# Designing a nanobody against a peptidyl-prolyl isomerase

The target is a peptidyl-prolyl cis-trans isomerase from Candidatus Pacearchaeota, or possibly one domain of it.

Target sequence: MAETVKKNDFIEINFTGKIKDGKIFDTTVKEMAEKEKLESQHKFEPFRLCVGQEMIISGVDSSFIGKKANEEYNIEVSPEKGFGKRNPNMMKIVSLNYFKQQNIMPQPGMYFNINNVLARIASVSGGRVILDFNNPLSGKNLVYDIKIRKLIMDVKEKAEILTEYFLGLPEDKFKIELNEKNISVSMETEMNEKLKKVLKEKIKEILNFDVVFEIEKSKREEK

Starting nanobody, numbered sequentially along the chain: QVQLVESGGGLVQAGGSLRLSCAASGRYSIILIMGWFRQAPGKERDIVAAILFRSGSTYYADSVKGRFTISRDNAKNTVYLQMNSLKPEDTAVYYCNADTYNPRTGKFSQSWGQGTQVTVSS

Computed backbone of the complex, before any changes:
Amino acid sequence: MAETVKKNDFIEINFTGKIKDGKIFDTTVKEMAEKEKLESQHKFEPFRLCVGQEMIISGVDSSFIGKKANEEYNIEVSPEKGFGKRNPNMMKIVSLNYFKQQNIMPQPGMYFNINNVLARIASVSGGRVILDFNNPLSGKNLVYDIKIRKLIMDVKEKAEILTEYFLGLPEDKFKIELNEKNISVSMETEMNEKLKKVLKEKIKEILNFDVVFEIEKSKREEK
Amino acid sequence: QVQLVESGGGLVQAGGSLRLSCAASGRYSIILIMGWFRQAPGKERDIVAAILFRSGSTYYADSVKGRFTISRDNAKNTVYLQMNSLKPEDTAVYYCNADTYNPRTGKFSQSWGQGTQVTVSS
Repeated sequence: MAETVKKNDFIEINFTGKIKDGKIFDTTVKEMAEKEKLESQHKFEPFRLCVGQEMIISGVDSSFIGKKANEEYNIEVSPEKGFGKRNPNMMKIVSLNYFKQQNIMPQPGMYFNINNVLARIASVSGGRVILDFNNPLSGKNLVYDIKIRKLIMDVKEKAEILTEYFLGLPEDKFKIELNEKNISVSMETEMNEKLKKVLKEKIKEILNFDVVFEIEKSKREEK
Repeated sequence: QVQLVESGGGLVQAGGSLRLSCAASGRYSIILIMGWFRQAPGKERDIVAAILFRSGSTYYADSVKGRFTISRDNAKNTVYLQMNSLKPEDTAVYYCNADTYNPRTGKFSQSWGQGTQVTVSS
């Protein structure tokens, strides 16, 4: 029997996520994004992740357990395992005059940053505007098409995945080097000490390596 | 989350102009809003201008309206602030800010740049 995926395994997947009976909202597949005219500010490519580390919504993350490499499958994800249930307490009513004073004509579907919180206009009626502070996908049943392309076994690659995720850095902003006892993470910029502590703890927990952080000095931007 | 790098600050005489830029880089994050805040010595960080990345809609603080223009280059994930008719009271550290969304996790977050000094001499 082929080995099955378990928690803390590292996998590479392709997926397409859509609202049930609706449009896609995310995909790793470039051809699907082009066909559905989905814009993205990042490349369409297979997604590498550590299973059980909440690097994707819980309904998808949990679905990997017991699957095999090259397995393709489809799942439906309830709001509770997706982007959450809608919270009616995150709906607010404001006067249309608020928007008119800003020289804005509010329309359903518009997004605004209000007091540093992102809100969507849900409706405009009777001199009132209903604002929705929920995640735009909250309350939605979702459908995912998933292919597990491979299990990732290389320790350096695993460290790269964790570093990318916990520090929020793309691969070209750090380097990973292995030595007998340590993983060395080299970066061009200082990172928050709390983020570095979390990464160090996760790498020890998941990979059983200690981490050393190093700063690479920019030759042209020095002093 | 994304990494934000500002540039374009410096020293300028009153009435002069500067153009700030801020490039965003990161993985799996969609930029929803970018903008500029500023902080003068001893004061709170205040919003200057913002732009919604998809629609291009803009916001300006009253103190800069008509003098500053925010713009974007979606292909480069970059925002610009053209600052004209600069006054000594515009002297501050200018910070780039981004509101982002991760479609894999459903999480919203904010990112801040390290800041760039703008000094307007009288």

Every structure here is computed, and every statement about binding is a prediction from a modeled interface rather than a measurement.

## CDR3 and CDR1

The first variant, R104Y + Q110L, is a large predicted loss against the starting design. In CDR3, the nanobody's Arg104 lies against the target's Phe15 and Phe47, forms a salt bridge with Asp26 and pairs backbone to backbone with Ile57. The nanobody's Gln110 only grazes target Asn116. The variant has no reliable modeled pose. Tyrosine cannot supply arginine's charge, which makes position 104 the likelier cause, though both residues change together.

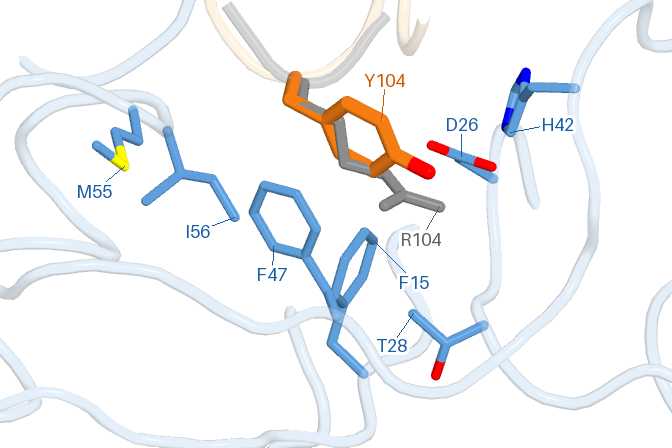
R104Y near target Phe15, Asp26 and Phe47, with the old side chain in gray, the new one in orange and target residues in blue. Here and below, any dashes link polar atoms that lie close in one sampled model; the text follows the consensus of the predictions, so the two can differ.

G26W + I30Y + R104W + G106N also ranks far worse than the start. In CDR1, Gly26 and Ile30 have only brushed the target's Pro170 and Gln41, while in CDR3 the backbone of Gly106 hydrogen-bonds to target Asn135. All four replacements add bulk, and the Arg104 salt bridge goes too. With no dependable placement for the nanobody, the damage cannot be traced to one mutation.

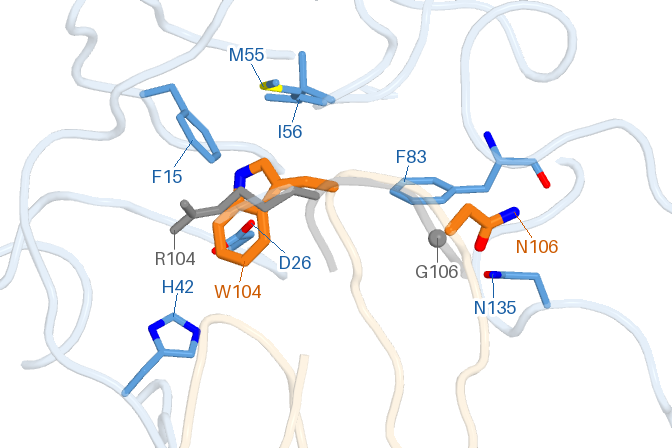
R104W and G106N laid onto the earlier design's pose, near target Phe15, Asp26, Phe83 and Asn135.

I31S + R104W is predicted to destabilize the complex severely. The nanobody's Ile31 rests against target Gln41 and hydrogen-bonds to it through its own backbone. Serine could keep that bond but offers less surface, and tryptophan cannot form a salt bridge with target Asp26. The pose is again uncertain, and suspicion grows around the removal of Arg104, which all the variants so far share.

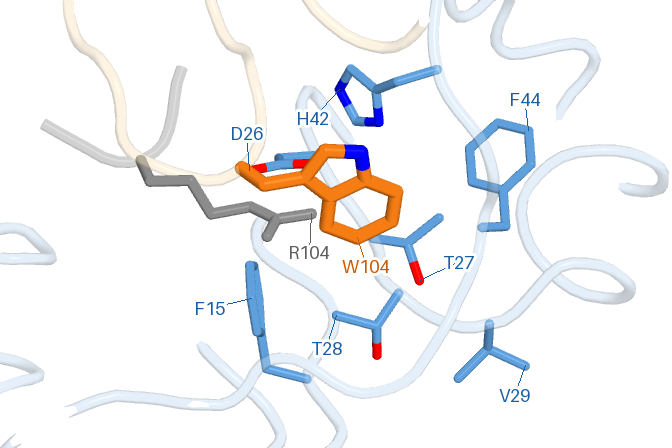
R104W superimposed on the earlier design's pose, beside target Phe15, Asp26 and His42.

With D99H + G106T, the result is far inferior by the score, and the starting design stays in place. The CDR3 residues Asp99 and Gly106 hydrogen-bond to the target's Asn113 and Asn135, respectively, and the variant yields no trustworthy pose to show what becomes of those bonds. A branched threonine might crowd a spot suited to glycine, but this pair cannot separate the two effects.

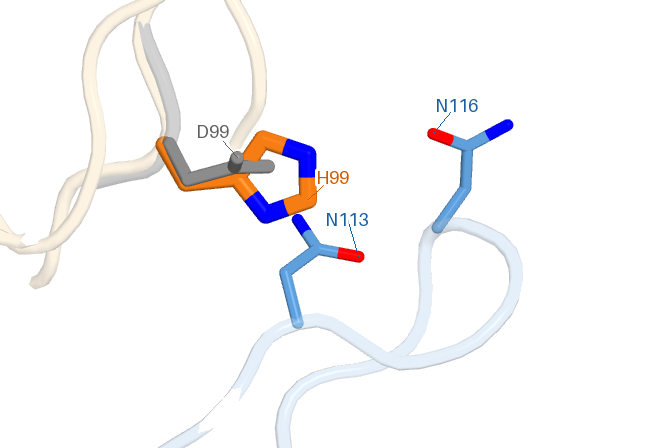
D99H laid onto the earlier design's pose, near target Asn113 and Asn116.

## Around the target's Tyr111 and Leu118

I33Y + L52D ranks better and becomes the best design so far. In CDR1, Ile33 sits against the target's Asn113 and Leu118. Tyrosine keeps Leu118 and trades Asn113 for Tyr111, plausibly because its longer ring can reach that aromatic neighbor. In CDR2, Leu52 only skims target Tyr111, and aspartate makes similarly light contact with Tyr111 and Gly109. The tyrosine is the more visible change, but the gain belongs to the pair.

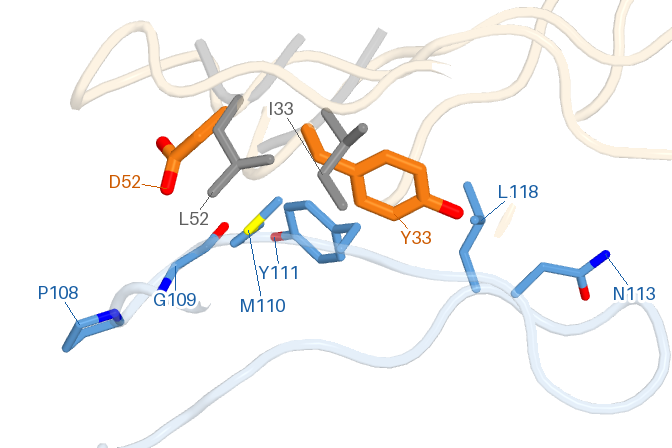
I33Y and L52D beside target Gly109, Tyr111, Asn113 and Leu118.

Built on that design, D52G + R104F brings a large predicted loss. Glycine removes the lightly engaged Asp52 side chain from CDR2. Phenylalanine might seem a good match for the target's Phe15 and Phe47, but it gives up the salt bridge to Asp26, and no convincing pose emerges. An oily ring alone appears to be a poor substitute for Arg104.

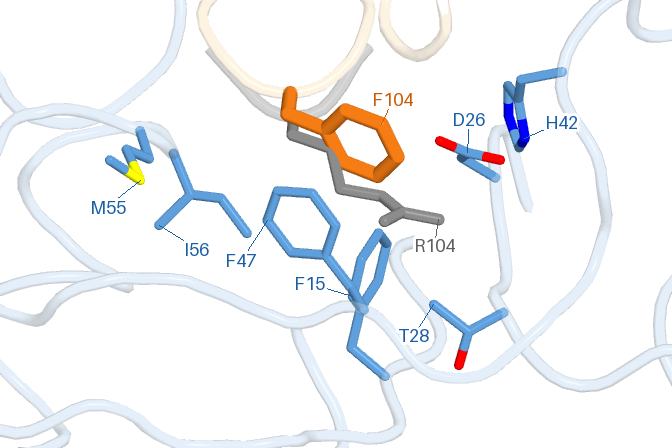
R104F among target Phe15, Asp26, Phe47 and Ile56.

I30P + D52Y + S57E + T58S is inferior by the score to the best design so far. On the nanobody, Pro30 grazes target Gln41 as isoleucine did, and Tyr52 only brushes target Tyr111 and Phe112. Glu57 gains a faint touch on target Met110, while position 58 still has no steady contact. Meanwhile the nanobody's Tyr33 loses its packing against Tyr111, so the larger CDR2 side chains may disturb a neighbor while adding little themselves.

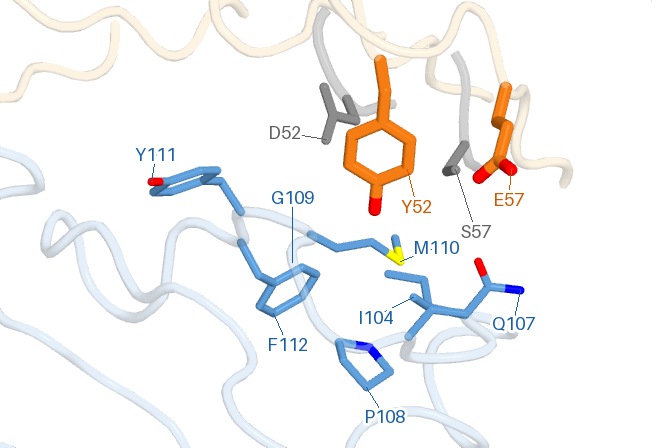
D52Y and S57E near target Met110, Tyr111 and Phe112.

D99H alone is predicted to stabilize the complex, and it joins I33Y and L52D in the best design so far. By this stage the nanobody's Asp99 has no steady partner, whereas the histidine ring settles against target Leu118, a surface that should suit it better than a carboxylate. Nearby, the nanobody's Leu32 gains packing on target Tyr111, Tyr33 reaches target Asn113, and Asp52 hydrogen-bonds to the backbone of Tyr111. In hindsight, G106T looks the likelier problem in D99H + G106T, although the surrounding sequence has changed since.

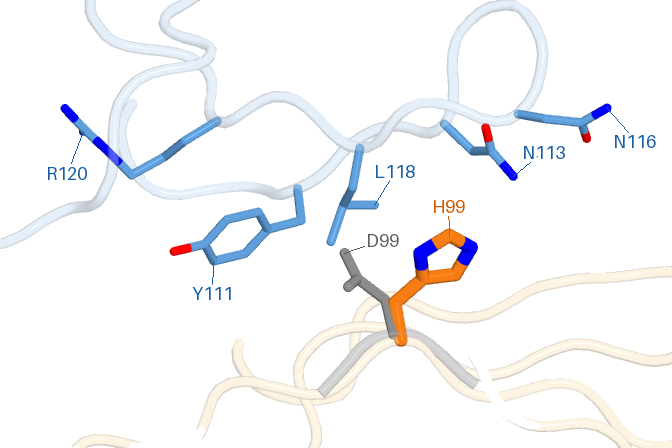
D99H near target Tyr111, Asn113 and Leu118.

R54G + S55V is a predicted gain, and both CDR2 mutations are carried forward. Arg54 has no lasting contact, and the glycine that replaces it lightly meets the target's Gly109 and Tyr111. Ser55 only grazes target Met110, but valine packs against both Gly109 and Met110. That small hydrophobic contact may outweigh the packing that the nanobody's Tyr33 loses with Tyr111.

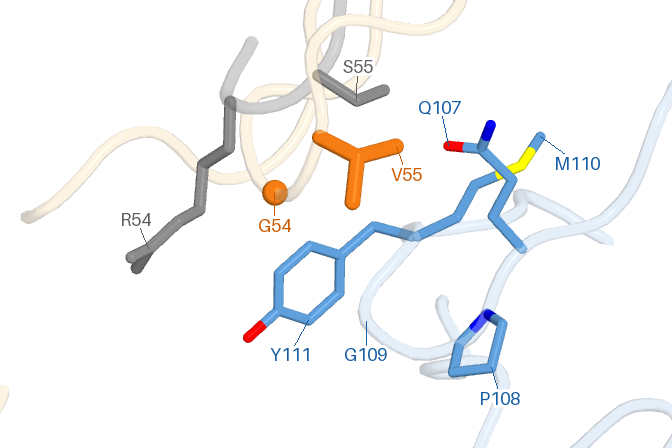
R54G and S55V alongside target Gly109, Met110 and Tyr111.

## The tip of CDR3

P103G + G106M ranks far worse than the best design so far. The nanobody's Pro103 rests on target Asp26, while glycine there merely brushes Phe25, Asp26 and Phe83. Methionine at 106 finds the target's Ile57 and Phe83, but the backbone hydrogen bond to Asn135 disappears. Proline stiffens a loop and glycine permits unusual backbone angles, so changing both may upset the turn that presents Arg104.

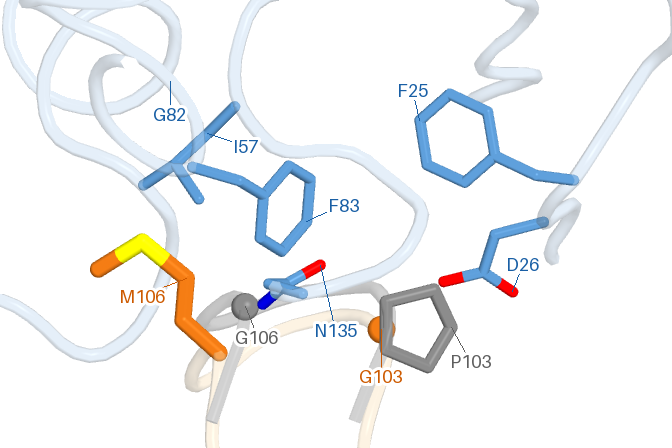
P103G and G106M near target Phe25, Asp26, Ile57, Phe83 and Asn135.

## CDR2 and the target's Met110

G26N + V55H is predicted to destabilize the complex. In CDR2, histidine keeps valine's contacts with target Gly109 and Met110 and adds a hydrogen bond to the backbone of Pro108. In CDR1, Gly26 now has a backbone hydrogen bond to target His42, which asparagine loses. Although the nanobody's Arg27 picks up a bond to His42 and its Gln3 meets target Lys173, the new contacts bring no net benefit. They do not reveal which mutation is responsible.

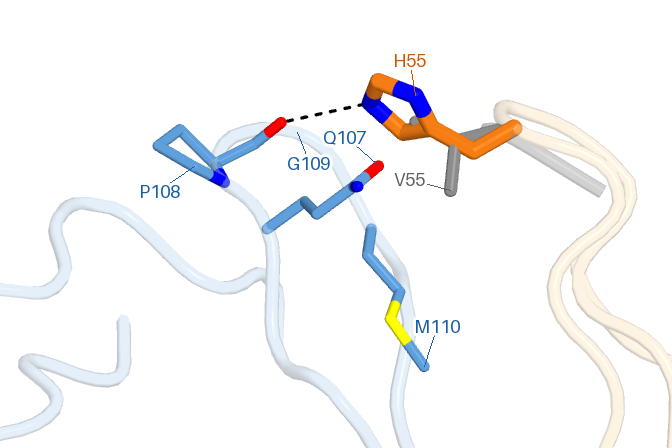
V55H beside target Pro108, Gly109 and Met110.

V55G also ranks worse, so valine stays. Without a side chain, this CDR2 position loses its hold on the target's Gly109 and Met110. The nanobody's Tyr59 and Tyr101 gain contacts with target Gln102 and Leu137, but evidently do not compensate. Because this is a single mutation, it is direct support for valine's contribution in the model.

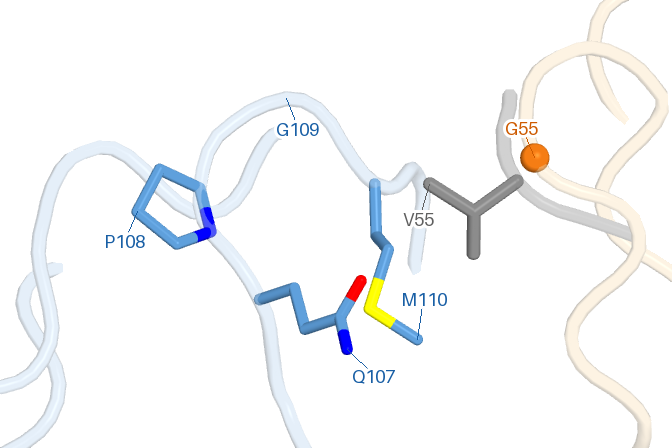
V55G near target Gly109 and Met110.

## CDR3 and its neighbors

L32W + R104H is a large predicted loss. In CDR1, tryptophan meets the same target residues as Leu32, Tyr111 and Leu118. His104 keeps the packing on target Phe15 and Phe47 and the backbone pairing with Ile57, but offers Asp26 a hydrogen bond in place of a salt bridge. CDR2 also loosens: Asp52 loses its contacts with target Met110 and the Tyr111 backbone, and Val55 leaves Gly109. The missing charge, crowding by tryptophan, or both could explain the drop.

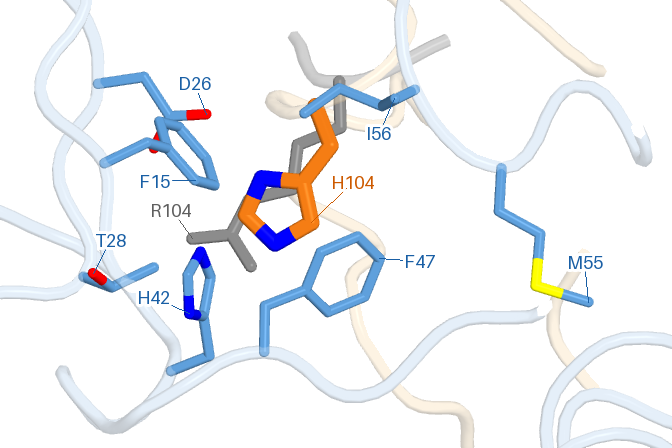
R104H among target Phe15, Asp26, Phe47 and Ile56.

S57T + F108V ranks about the same as the best design so far and is not kept. In CDR2, threonine lies against target Met110, as Ser57 now does. In CDR3, Phe108 packs on the target's Asn135 and Pro136, whereas valine only skims Asn135, and the nanobody's Tyr101 also loses its hydrogen bond and packing there. The contacts do not explain why the ranking holds, but the ring at 108 seems dispensable.

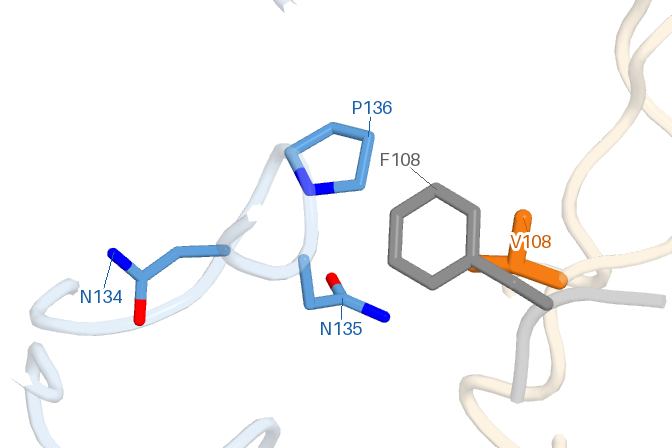
F108V beside target Asn134, Asn135 and Pro136.

Q110N leaves the predicted stability essentially unchanged and is set aside. The nanobody's Gln110 grazes target Asn116, and the shorter asparagine hydrogen-bonds to that residue's backbone. The nanobody's His99 and Tyr101 also gain contacts with target Val117 and Leu137. A new hydrogen bond need not pay off, perhaps because it replaces bonds to water.

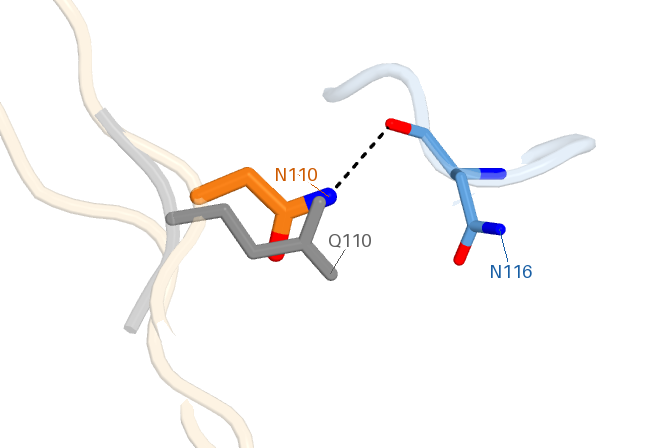
Q110N next to target Asn116.

S57I + Y101F + F108L + Q110N is superior by the score, and all four mutations are kept. In CDR2, isoleucine extends serine's contact with target Met110 to Gln107. In CDR3, Phe101 gives up tyrosine's hydrogen bond to target Asn135 but packs against Phe83 and Leu137 as well as Asn135 and Pro136. Leu108 retains only Pro136, and Asn110 bonds to both the backbone and side chain of target Asn116. Since Q110N alone made no clear difference, broader hydrophobic packing is a plausible source of the gain, though no single mutation can claim it.

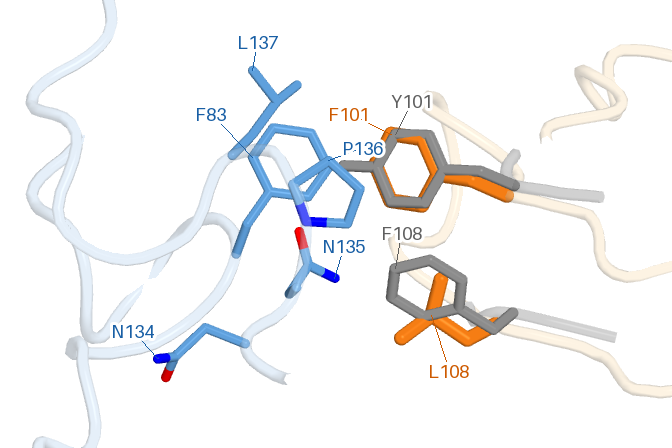
Y101F and F108L near target Phe83, Asn135, Pro136 and Leu137.

## What this target wants from a binder

The best design overall carries I33Y + L52D + R54G + S55V + S57I + D99H + Y101F + F108L + Q110N. It ranks far better than the start, and its modeled interface is confident.

Final sequence: QVQLVESGGGLVQAGGSLRLSCAASGRYSIILYMGWFRQAPGKERDIVAAIDFGVGITYYADSVKGRFTISRDNAKNTVYLQMNSLKPEDTAVYYCNAHTFNPRTGKLSNSWGQGTQVTVSS

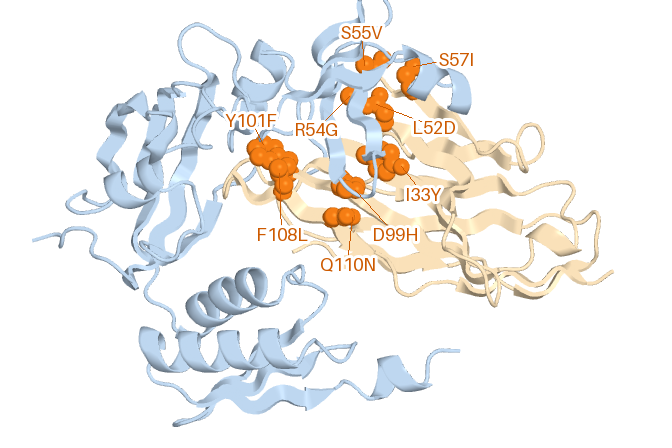
The whole final complex, with the target in pale blue, the nanobody in pale orange and side chains that differ from the start as orange spheres.

The predictions favor keeping the tip of CDR3 intact. Arg104 offers both a long aliphatic stem for the target's Phe15 and Phe47 and a positive charge for Asp26. Pro103 and Gly106 flank it, with the glycine backbone bonded to target Asn135. Every variant that puts a ring at 104 or a side chain at 106 ranks far worse, although each also carries other mutations.

Around that anchor, the predictions favor well-fitted packing. The nanobody's Leu32, Tyr33 and His99 cover target Leu118, and Phe101 meets the largely nonpolar patch of Phe83, Pro136 and Leu137. CDR2 does best with branched hydrophobic residues, Val55 and Ile57, against target Met110, and with a small polar Asp52 bonded to the backbone of Tyr111. In CDR1, Arg27 pairs with the target's Glu45 and Glu164 and Tyr28 lies against His42 and Phe47, but neither position was varied.

The predictions argue against stripping the side chain from nanobody position 55 and, less directly, against bulky aromatics at 32 or 52. Positions 108 and 110 look more forgiving, and an extra hydrogen bond is no guarantee of a predicted gain.